Student: How can an antibody grip a site where acidic and basic side chains sit among small hydrophobic patches? The target is an SmpA/OmlA family protein from Algoriphagus, possibly just one domain.

Target sequence: MKIRYIVLILVILGVGWFQYDQYQPNRNRENAEKVRLGMTSKEVLHFMGQPDKKSNLFASRVDADTTYQYRAPFASSDGIYISFDKQGRVIHIANE

Starting antibody Fv: VH: QVQLQQSGAELVRPGTSVKISCKASGYTFTNYWMGWVKQRPGHGLEWIGDIYPKYGYINYNEKFKGKATLTADTSSSTAYMQLSSLTSEDSAVYFCATTGVRPPYWGQGTTLTVSS VL: DIQMTQSSSSFSVSLGDRTTITCKASEDIEDGLAWFQQKPGNAPRLLISGATKLQTGVPSRFSGSGSGKDYTLSITSLQTEDVATYYCQQIDSHPWTFGGGTKLEIK

Structure prediction before any mutation:
Amino acid sequence: MKIRYIVLILVILGVGWFQYDQYQPNRNRENAEKVRLGMTSKEVLHFMGQPDKKSNLFASRVDADTTYQYRAPFASSDGIYISFDKQGRVIHIANE
Amino acid sequence: QVQLQQSGAELVRPGTSVKISCKASGYTFTNYWMGWVKQRPGHGLEWIGDIYPKYGYINYNEKFKGKATLTADTSSSTAYMQLSSLTSEDSAVYFCATTGVRPPYWGQGTTLTVSS
Amino acid sequence: DIQMTQSSSSFSVSLGDRTTITCKASEDIEDGLAWFQQKPGNAPRLLISGATKLQTGVPSRFSGSGSGKDYTLSITSLQTEDVATYYCQQIDSHPWTFGGGTKLEIK
């Protein structure tokens, strides 16, 4: 079997695996467009599903309390972040 | 310590507008959502909307879009609700309230009477 | 919109008795429910948040229970100061909505 056919098969499998791996991040980006300021955490979970990470770190906003982090598509931002205030209301959305 | 002081009762004619104020003290006004509630005998309580004063984010109950306009003045720690094109259906007691302060605080209420 | 139904508009209850006030949501609100007490001439007062969490300064004779669509406020030893109208509110989904209220009176 020629070596160039082996390499081609590995490239095809790698491309397929990458597309599979990017399905959820692309859905996360699309769903984040439905999230609006002032939504409750339950409403956000309805659109986004469970976050990859929850943290109490305040990015650029001192009034933020909890931040949900979701995986972003390749070659975009390092994540999709939805931050809640102490009332549990969306106060900041970083979807790029 | 926390106090929400609303403007006084209003007696107005149909077709006019009115602006109700809610002055906050004893907490960080800009960092808490301020809500507005309508109470009319026989109709219970209705949520009108709320505002996040620091950034001016507003949510309206669809029923009150076009009727109510929420604003806030962060320099005076005062929230406002303007009611337009007044009718007898707008005669009610209106409350401002915050939900994020523990315990939550309500204004004393503002009675609006729309009379021909 | 999520409709909140309080099936009784009023009760007459004897001092010292236990009473319950019910609230039914048209959809599952996952404990996103608050109970308020309102006396004539006053603003509403929050009694219970999160369906079961008693607020600071509220007497322990008040309690909340329920889940899903069905919620209950209980008062175990009724006092004269408990004469009021009681409202439930859902804060699960916008627009936030109130029940029609239940007026509690002493016989």

Tutor: It has to pair charges and cover greasy surface without stranding polar groups. Every structure and outcome here is computed, with effects judged at the predicted interface. Numbering is sequential along each chain, and each mutant is compared with the template, the best design so far.

Initially, heavy-chain W33 lies against target G38 and R89 and hydrogen-bonds to D85 and Q87, while heavy-chain D50 forms a salt bridge with R89. The light-chain loops meet target T40, K42 and E43.

Student: Light-chain W96, in CDR-L3, rests against target R89. What does W96F do?

Tutor: The ranking hardly moves, so the template stays. F96 covers target T40 and R89, and light-chain H94 gains a hydrogen bond to R89. A smaller aromatic ring seems sufficient beside this arginine.

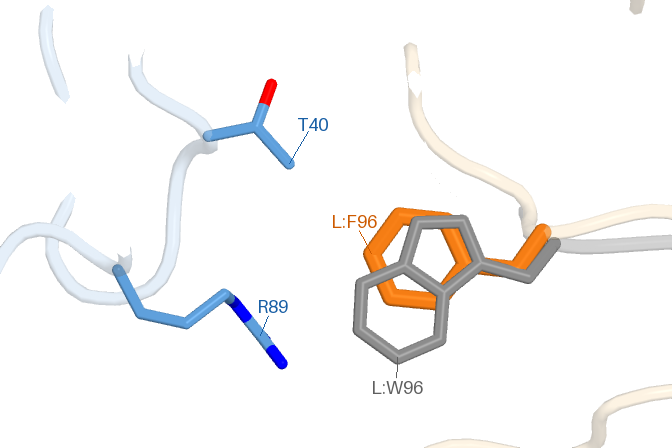
Light-chain W96F near target T40 and R89, with the old side chain gray, the new one orange and target residues blue. These views use one predicted model apiece and draw its polar contacts as dashes; the discussion ignores those that don't recur across predictions.

Student: Heavy-chain Y57, in CDR-H2, covers target L37 and I91. What about Y57T?

Tutor: It ranks worse. The complex cannot be placed reliably, so the new contacts are unknown. Threonine may cover that hydrophobic pair poorly.

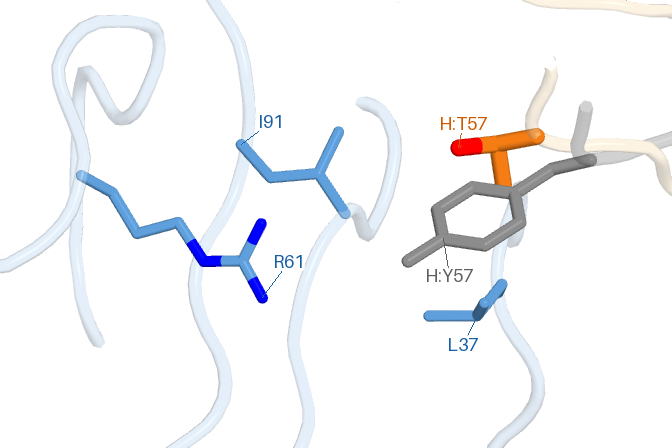
Heavy-chain Y57T with target L37, R61 and I91.

Student: Nearby, heavy-chain Y55 only grazes target R61, D63 and I91. And Y55A?

Tutor: Predicted affinity falls, and the binding geometry is uncertain. Such light contacts hardly explain it, though the ring might support its own loop.

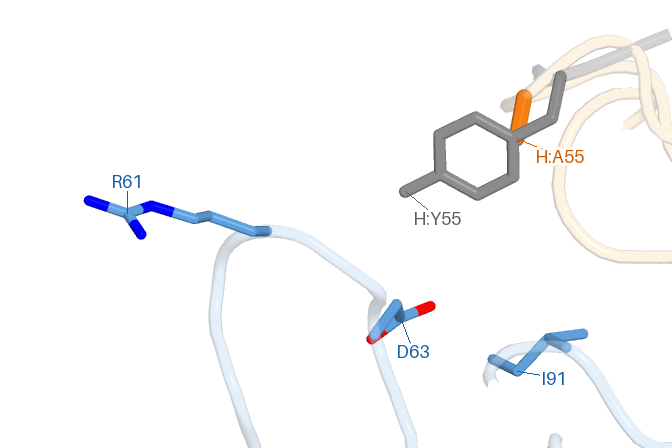
Heavy-chain Y55A with target R61, D63 and I91.

Student: Light-chain D28, in CDR-L1, hydrogen-bonds through its backbone to target K42. Does D28N matter?

Tutor: The predicted effect is neutral, and it is not kept. N28 makes no lasting target contact, suggesting that this bond is dispensable.

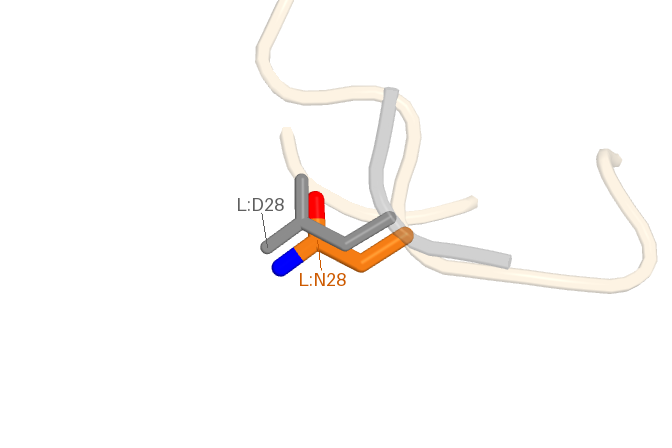
The site of light-chain D28N, with no target residue near enough to draw.

Student: Heavy-chain Y52, in CDR-H2, hydrogen-bonds to target D63 and leans on I91. What happens with Y52F?

Tutor: The modelled interaction gets weaker, and no dependable arrangement emerges. Phenylalanine lacks only the hydroxyl, so the bond to the aspartate probably matters.

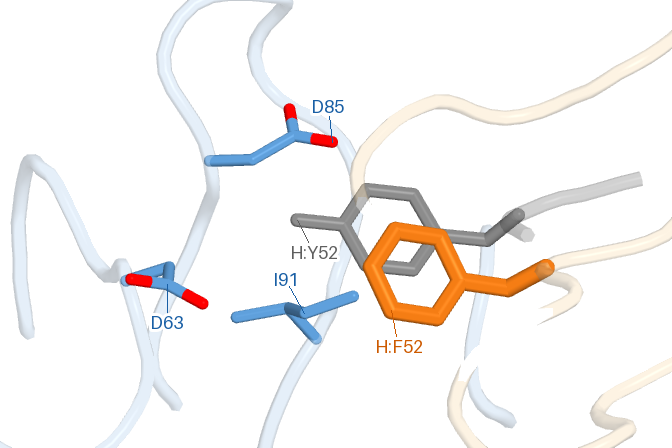
Heavy-chain Y52F with target D63, D85 and I91.

Student: Light-chain I91, in CDR-L3, brushes target T40. How does I91W fare?

Tutor: It ranks about level, leaving the template unchanged. Even tryptophan only skims target T40 and E43, so the bulk apparently adds little.

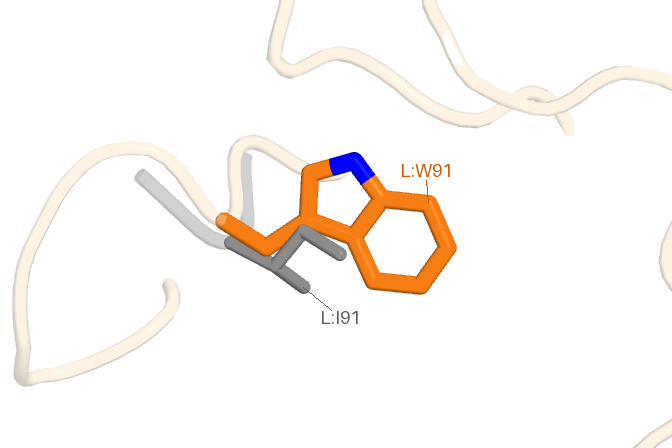
The site of light-chain I91W, with no target residue near enough to draw.

Student: Back at heavy-chain Y57, over target L37 and I91, what does Y57S give?

Tutor: A negative predicted effect, with an unresolved fit. Like threonine, serine is short and polar, perhaps a poor match for these greasy neighbours.

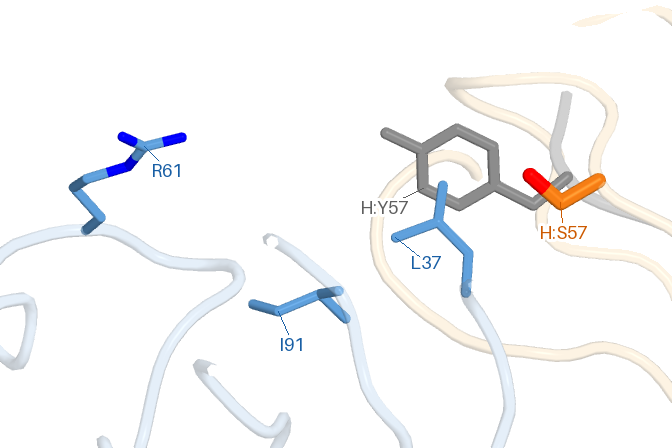
Heavy-chain Y57S with target L37, R61 and I91.

Student: In CDR-H1, heavy-chain N31 grazes target D63, Y32 rests on Q87, and W33 spans G38, D85, Q87 and R89. What of N31S, Y32K and W33R together?

Tutor: This mutant ranks far worse and has no trustworthy placement. Trading tryptophan for a positive charge beside target R89 is a plausible cause, but the mutations cannot be separated.

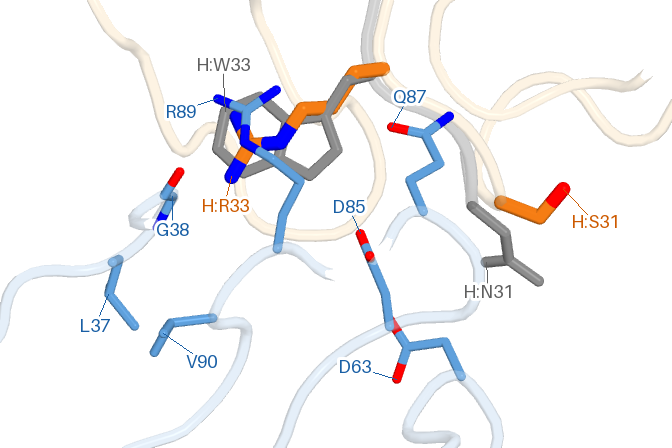
Heavy-chain W33R and N31S with target residues including G38, D63, D85, Q87 and R89.

Student: Suppose heavy-chain Y52L joins light-chain D92L and S93Y. Y52 meets target D63 and I91. In CDR-L3, D92 bonds through its backbone to target T40 and salt-bridges K42, while S93 brushes E43.

Tutor: Predicted affinity falls sharply, and the docking is unclear. The leucines can supply neither the hydroxyl nor the negative charge they replace, though no single mutation can be blamed.

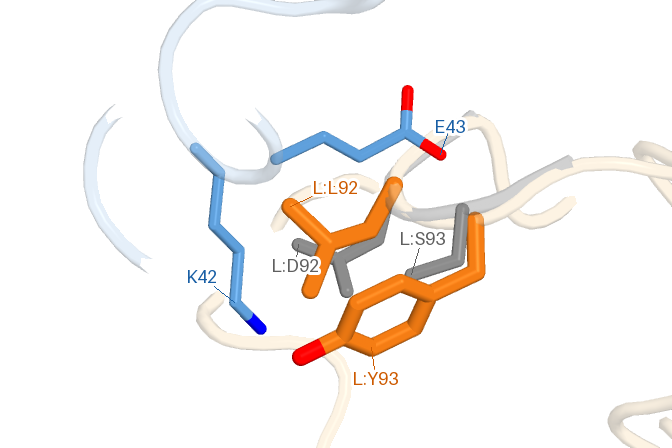
Light-chain D92L and S93Y with target K42 and E43.

Student: Heavy-chain T99, in CDR-H3, just reaches target Q87. What about T99L?

Tutor: The predicted effect is negative. Leucine might crowd this polar spot, but without a reliable structure that is a guess.

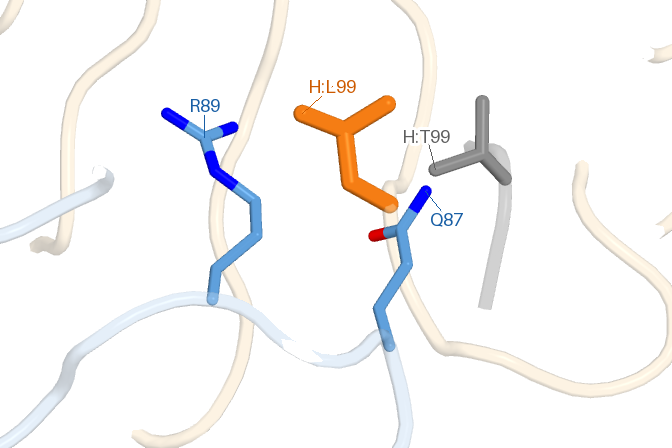
Heavy-chain T99L with target Q87 and R89.

Student: What if heavy-chain Y55, at the edge of target R61, D63 and I91, undergoes Y55K?

Tutor: The modelled interaction gets much weaker, with no settled orientation. Both replacements here remove the ring, and lysine may also be repelled by target R61.

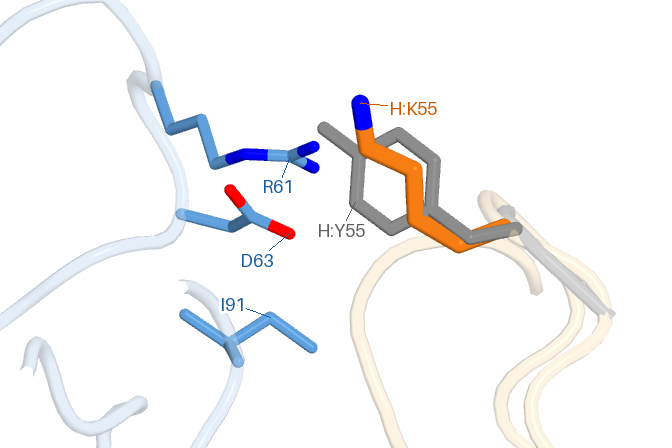
Heavy-chain Y55K with target R61, D63 and I91.

Student: Heavy-chain Y32 sits against target Q87. How does Y32H do?

Tutor: It ranks better and becomes the template. Histidine still lies against Q87, and heavy-chain N59 gains a hydrogen bond to the backbone of target L37. The smaller ring may let the heavy chain settle differently.

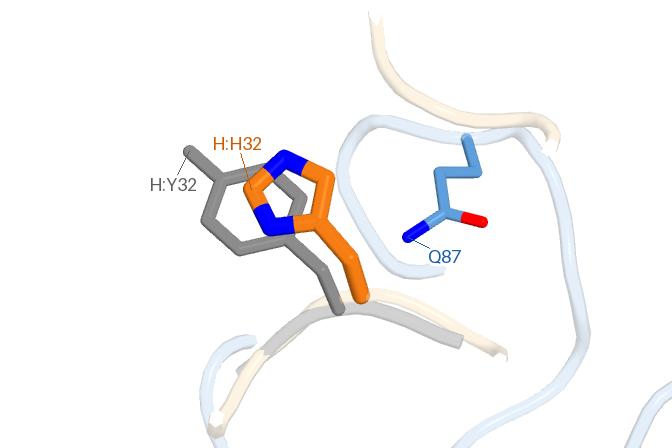
Heavy-chain Y32H with target Q87.

Student: Now combine heavy-chain W33G with light-chain E30Y and I91L. W33 engages target G38, D85, Q87 and R89, E30 lies against target K42 with a backbone hydrogen bond, and I91 skims target T40.

Tutor: Predicted affinity falls steeply, and the partners find no convincing fit. Glycine probably leaves a hole where tryptophan sat, although the light-chain mutations may contribute.

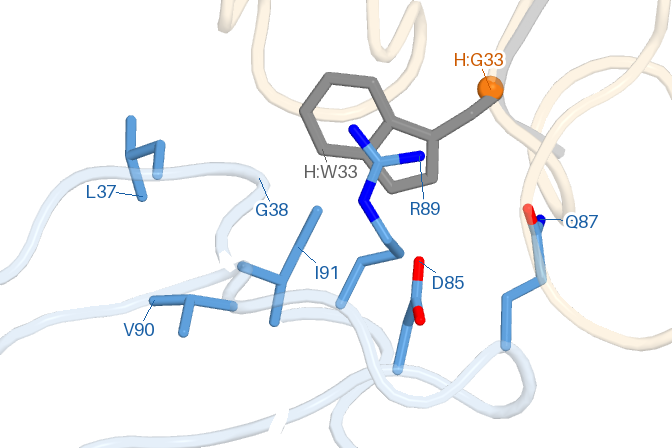
Heavy-chain W33G with target residues including G38, D85, Q87 and R89.

Student: And heavy-chain W33F alone, facing those same residues?

Tutor: It ranks far worse, with its contacts undetermined. An aromatic ring alone seems insufficient: phenylalanine is smaller and lacks the indole NH that can donate a hydrogen bond to target D85.

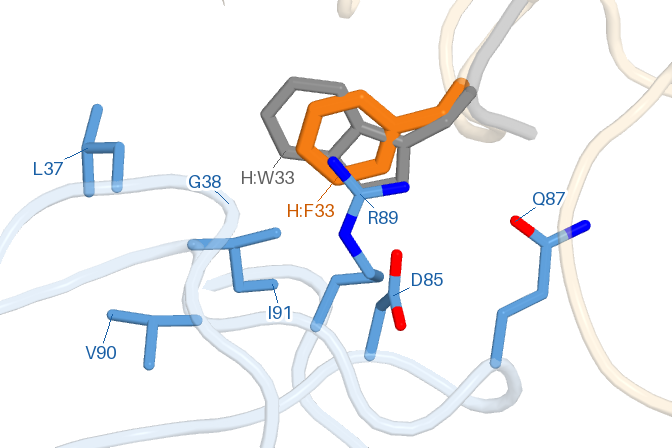
Heavy-chain W33F with target residues including G38, D85, Q87 and R89.

Student: Light-chain G32, in CDR-L1, lightly touches target K42. What does G32K do?

Tutor: The modelled interaction gets weaker, so the template stands. Lysine only grazes target S41 and K42. Light-chain D28 and D92 gain backbone bonds to target K42 and T40, and S93 meets E43, but light-chain E30 loses its bond to K42. Heavy-chain H32 and K54 also lose their packing against target Q87 and D63. This rearrangement may cost more than it returns.

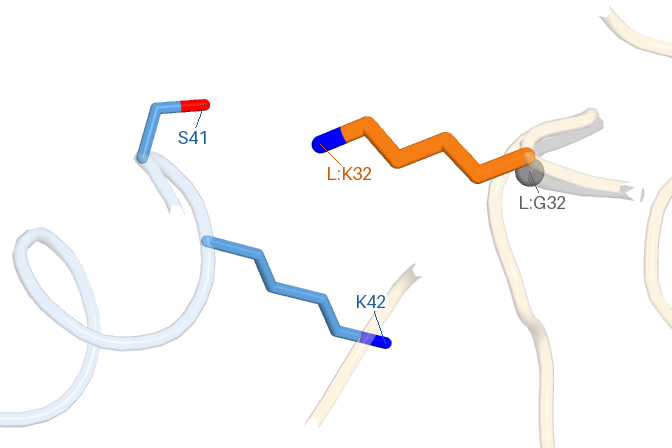
Light-chain G32K with target S41 and K42.

Student: Consider heavy-chain Y57A and V101G with light-chain W96F. Y57 covers target L37 and I91, V101 in CDR-H3 has no regular partner, and W96 rests on target R89.

Tutor: Predicted affinity rises, and all three enter the template. A57 keeps target L37, G101 stays out of contact, and F96 covers target T40 and R89. Elsewhere, the same contacts come and go as with G32K, so that exchange cannot by itself explain either result.

Tyrosine at heavy-chain 57 is evidently not essential in this setting. Nonpolar alanine may suit L37 better than serine or threonine, or the accompanying mutations may compensate. None earns the credit alone.

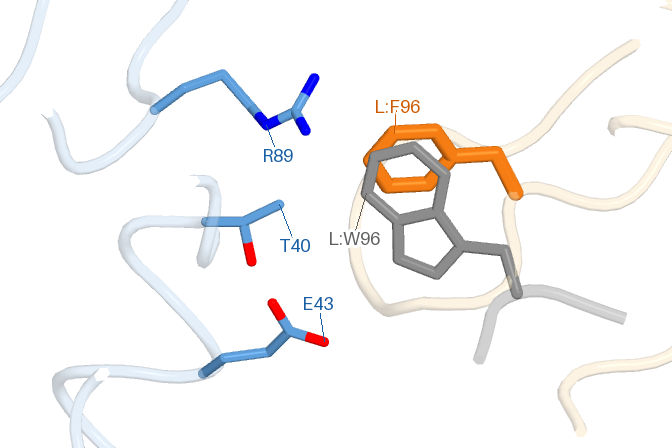
Light-chain W96F with target T40, E43 and R89.

Student: Heavy-chain Y52 still meets target D63 and I91. Could lysine serve, as Y52K?

Tutor: The predicted effect is strongly negative, and the complex is poorly defined. Lysine could in principle pair with aspartate, but the position seems to need a ring and a hydroxyl together.

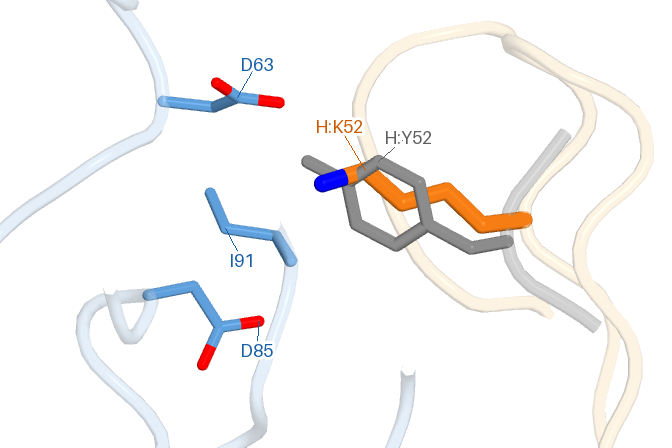
Heavy-chain Y52K with target D63, D85 and I91.

Student: In this template, light-chain G32 has no persistent target contact. What does G32K do here?

Tutor: This time it ranks better and is kept. Lysine merely brushes target S41, which does not explain the gain. Perhaps it fits more easily in an already rearranged interface.

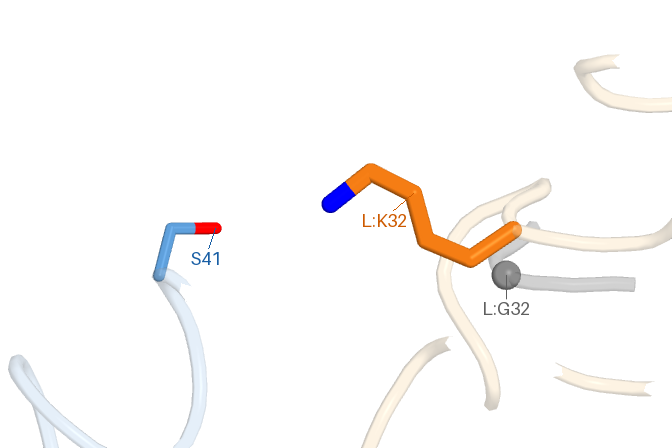
Light-chain G32K with target S41.

Student: Which design comes out best overall?

Tutor: That one, with heavy-chain Y32H, Y57A and V101G and light-chain G32K and W96F. It ranks far better than the start, though its predicted interface is only moderately certain.

Final sequence: VH: QVQLQQSGAELVRPGTSVKISCKASGYTFTNHWMGWVKQRPGHGLEWIGDIYPKYGAINYNEKFKGKATLTADTSSSTAYMQLSSLTSEDSAVYFCATTGGRPPYWGQGTTLTVSS VL: DIQMTQSSSSFSVSLGDRTTITCKASEDIEDKLAWFQQKPGNAPRLLISGATKLQTGVPSRFSGSGSGKDYTLSITSLQTEDVATYYCQQIDSHPFTFGGGTKLEIK

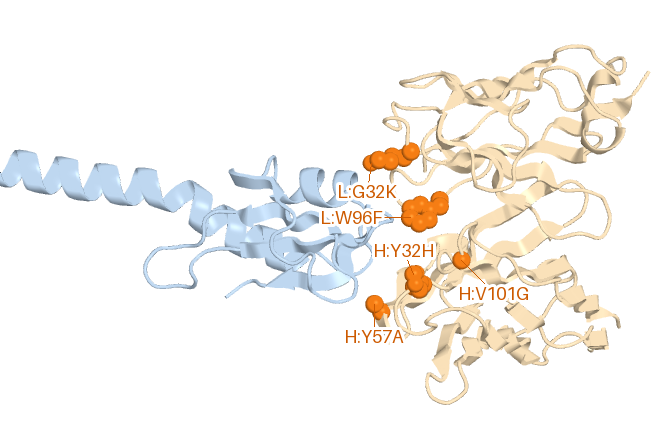
The whole final complex, with the target pale blue, the binder pale orange and side chains that differ from the start as orange spheres.

Student: So what does this target want from a binder?

Tutor: The predictions favor tryptophan at heavy-chain 33, covering target L37, G38 and R89 and bonding to D85, and tyrosine at heavy-chain 52, bridging target D63 and I91. They also favor keeping heavy-chain Y55 and T99, and using histidine at heavy-chain 32.

The best model pairs opposite charges: heavy-chain D50 and K54 with target R89 and D63, and light-chain E27 and D92 with target K42. Heavy-chain N59 bonds to the target L37 backbone, and light-chain H94 to target E43. None of these residues is mutated alone, so their individual worth is unknown. Either tryptophan or phenylalanine suits light-chain 96, beside target R89.

The predictions argue against smaller rings at heavy-chain 33, losing the hydroxyl at 52, lysine at 52 or 55, and short polar residues at 57. Heavy-chain A57 and light-chain K32 are favored only in combination with other mutations, so judge them on the template that will carry them.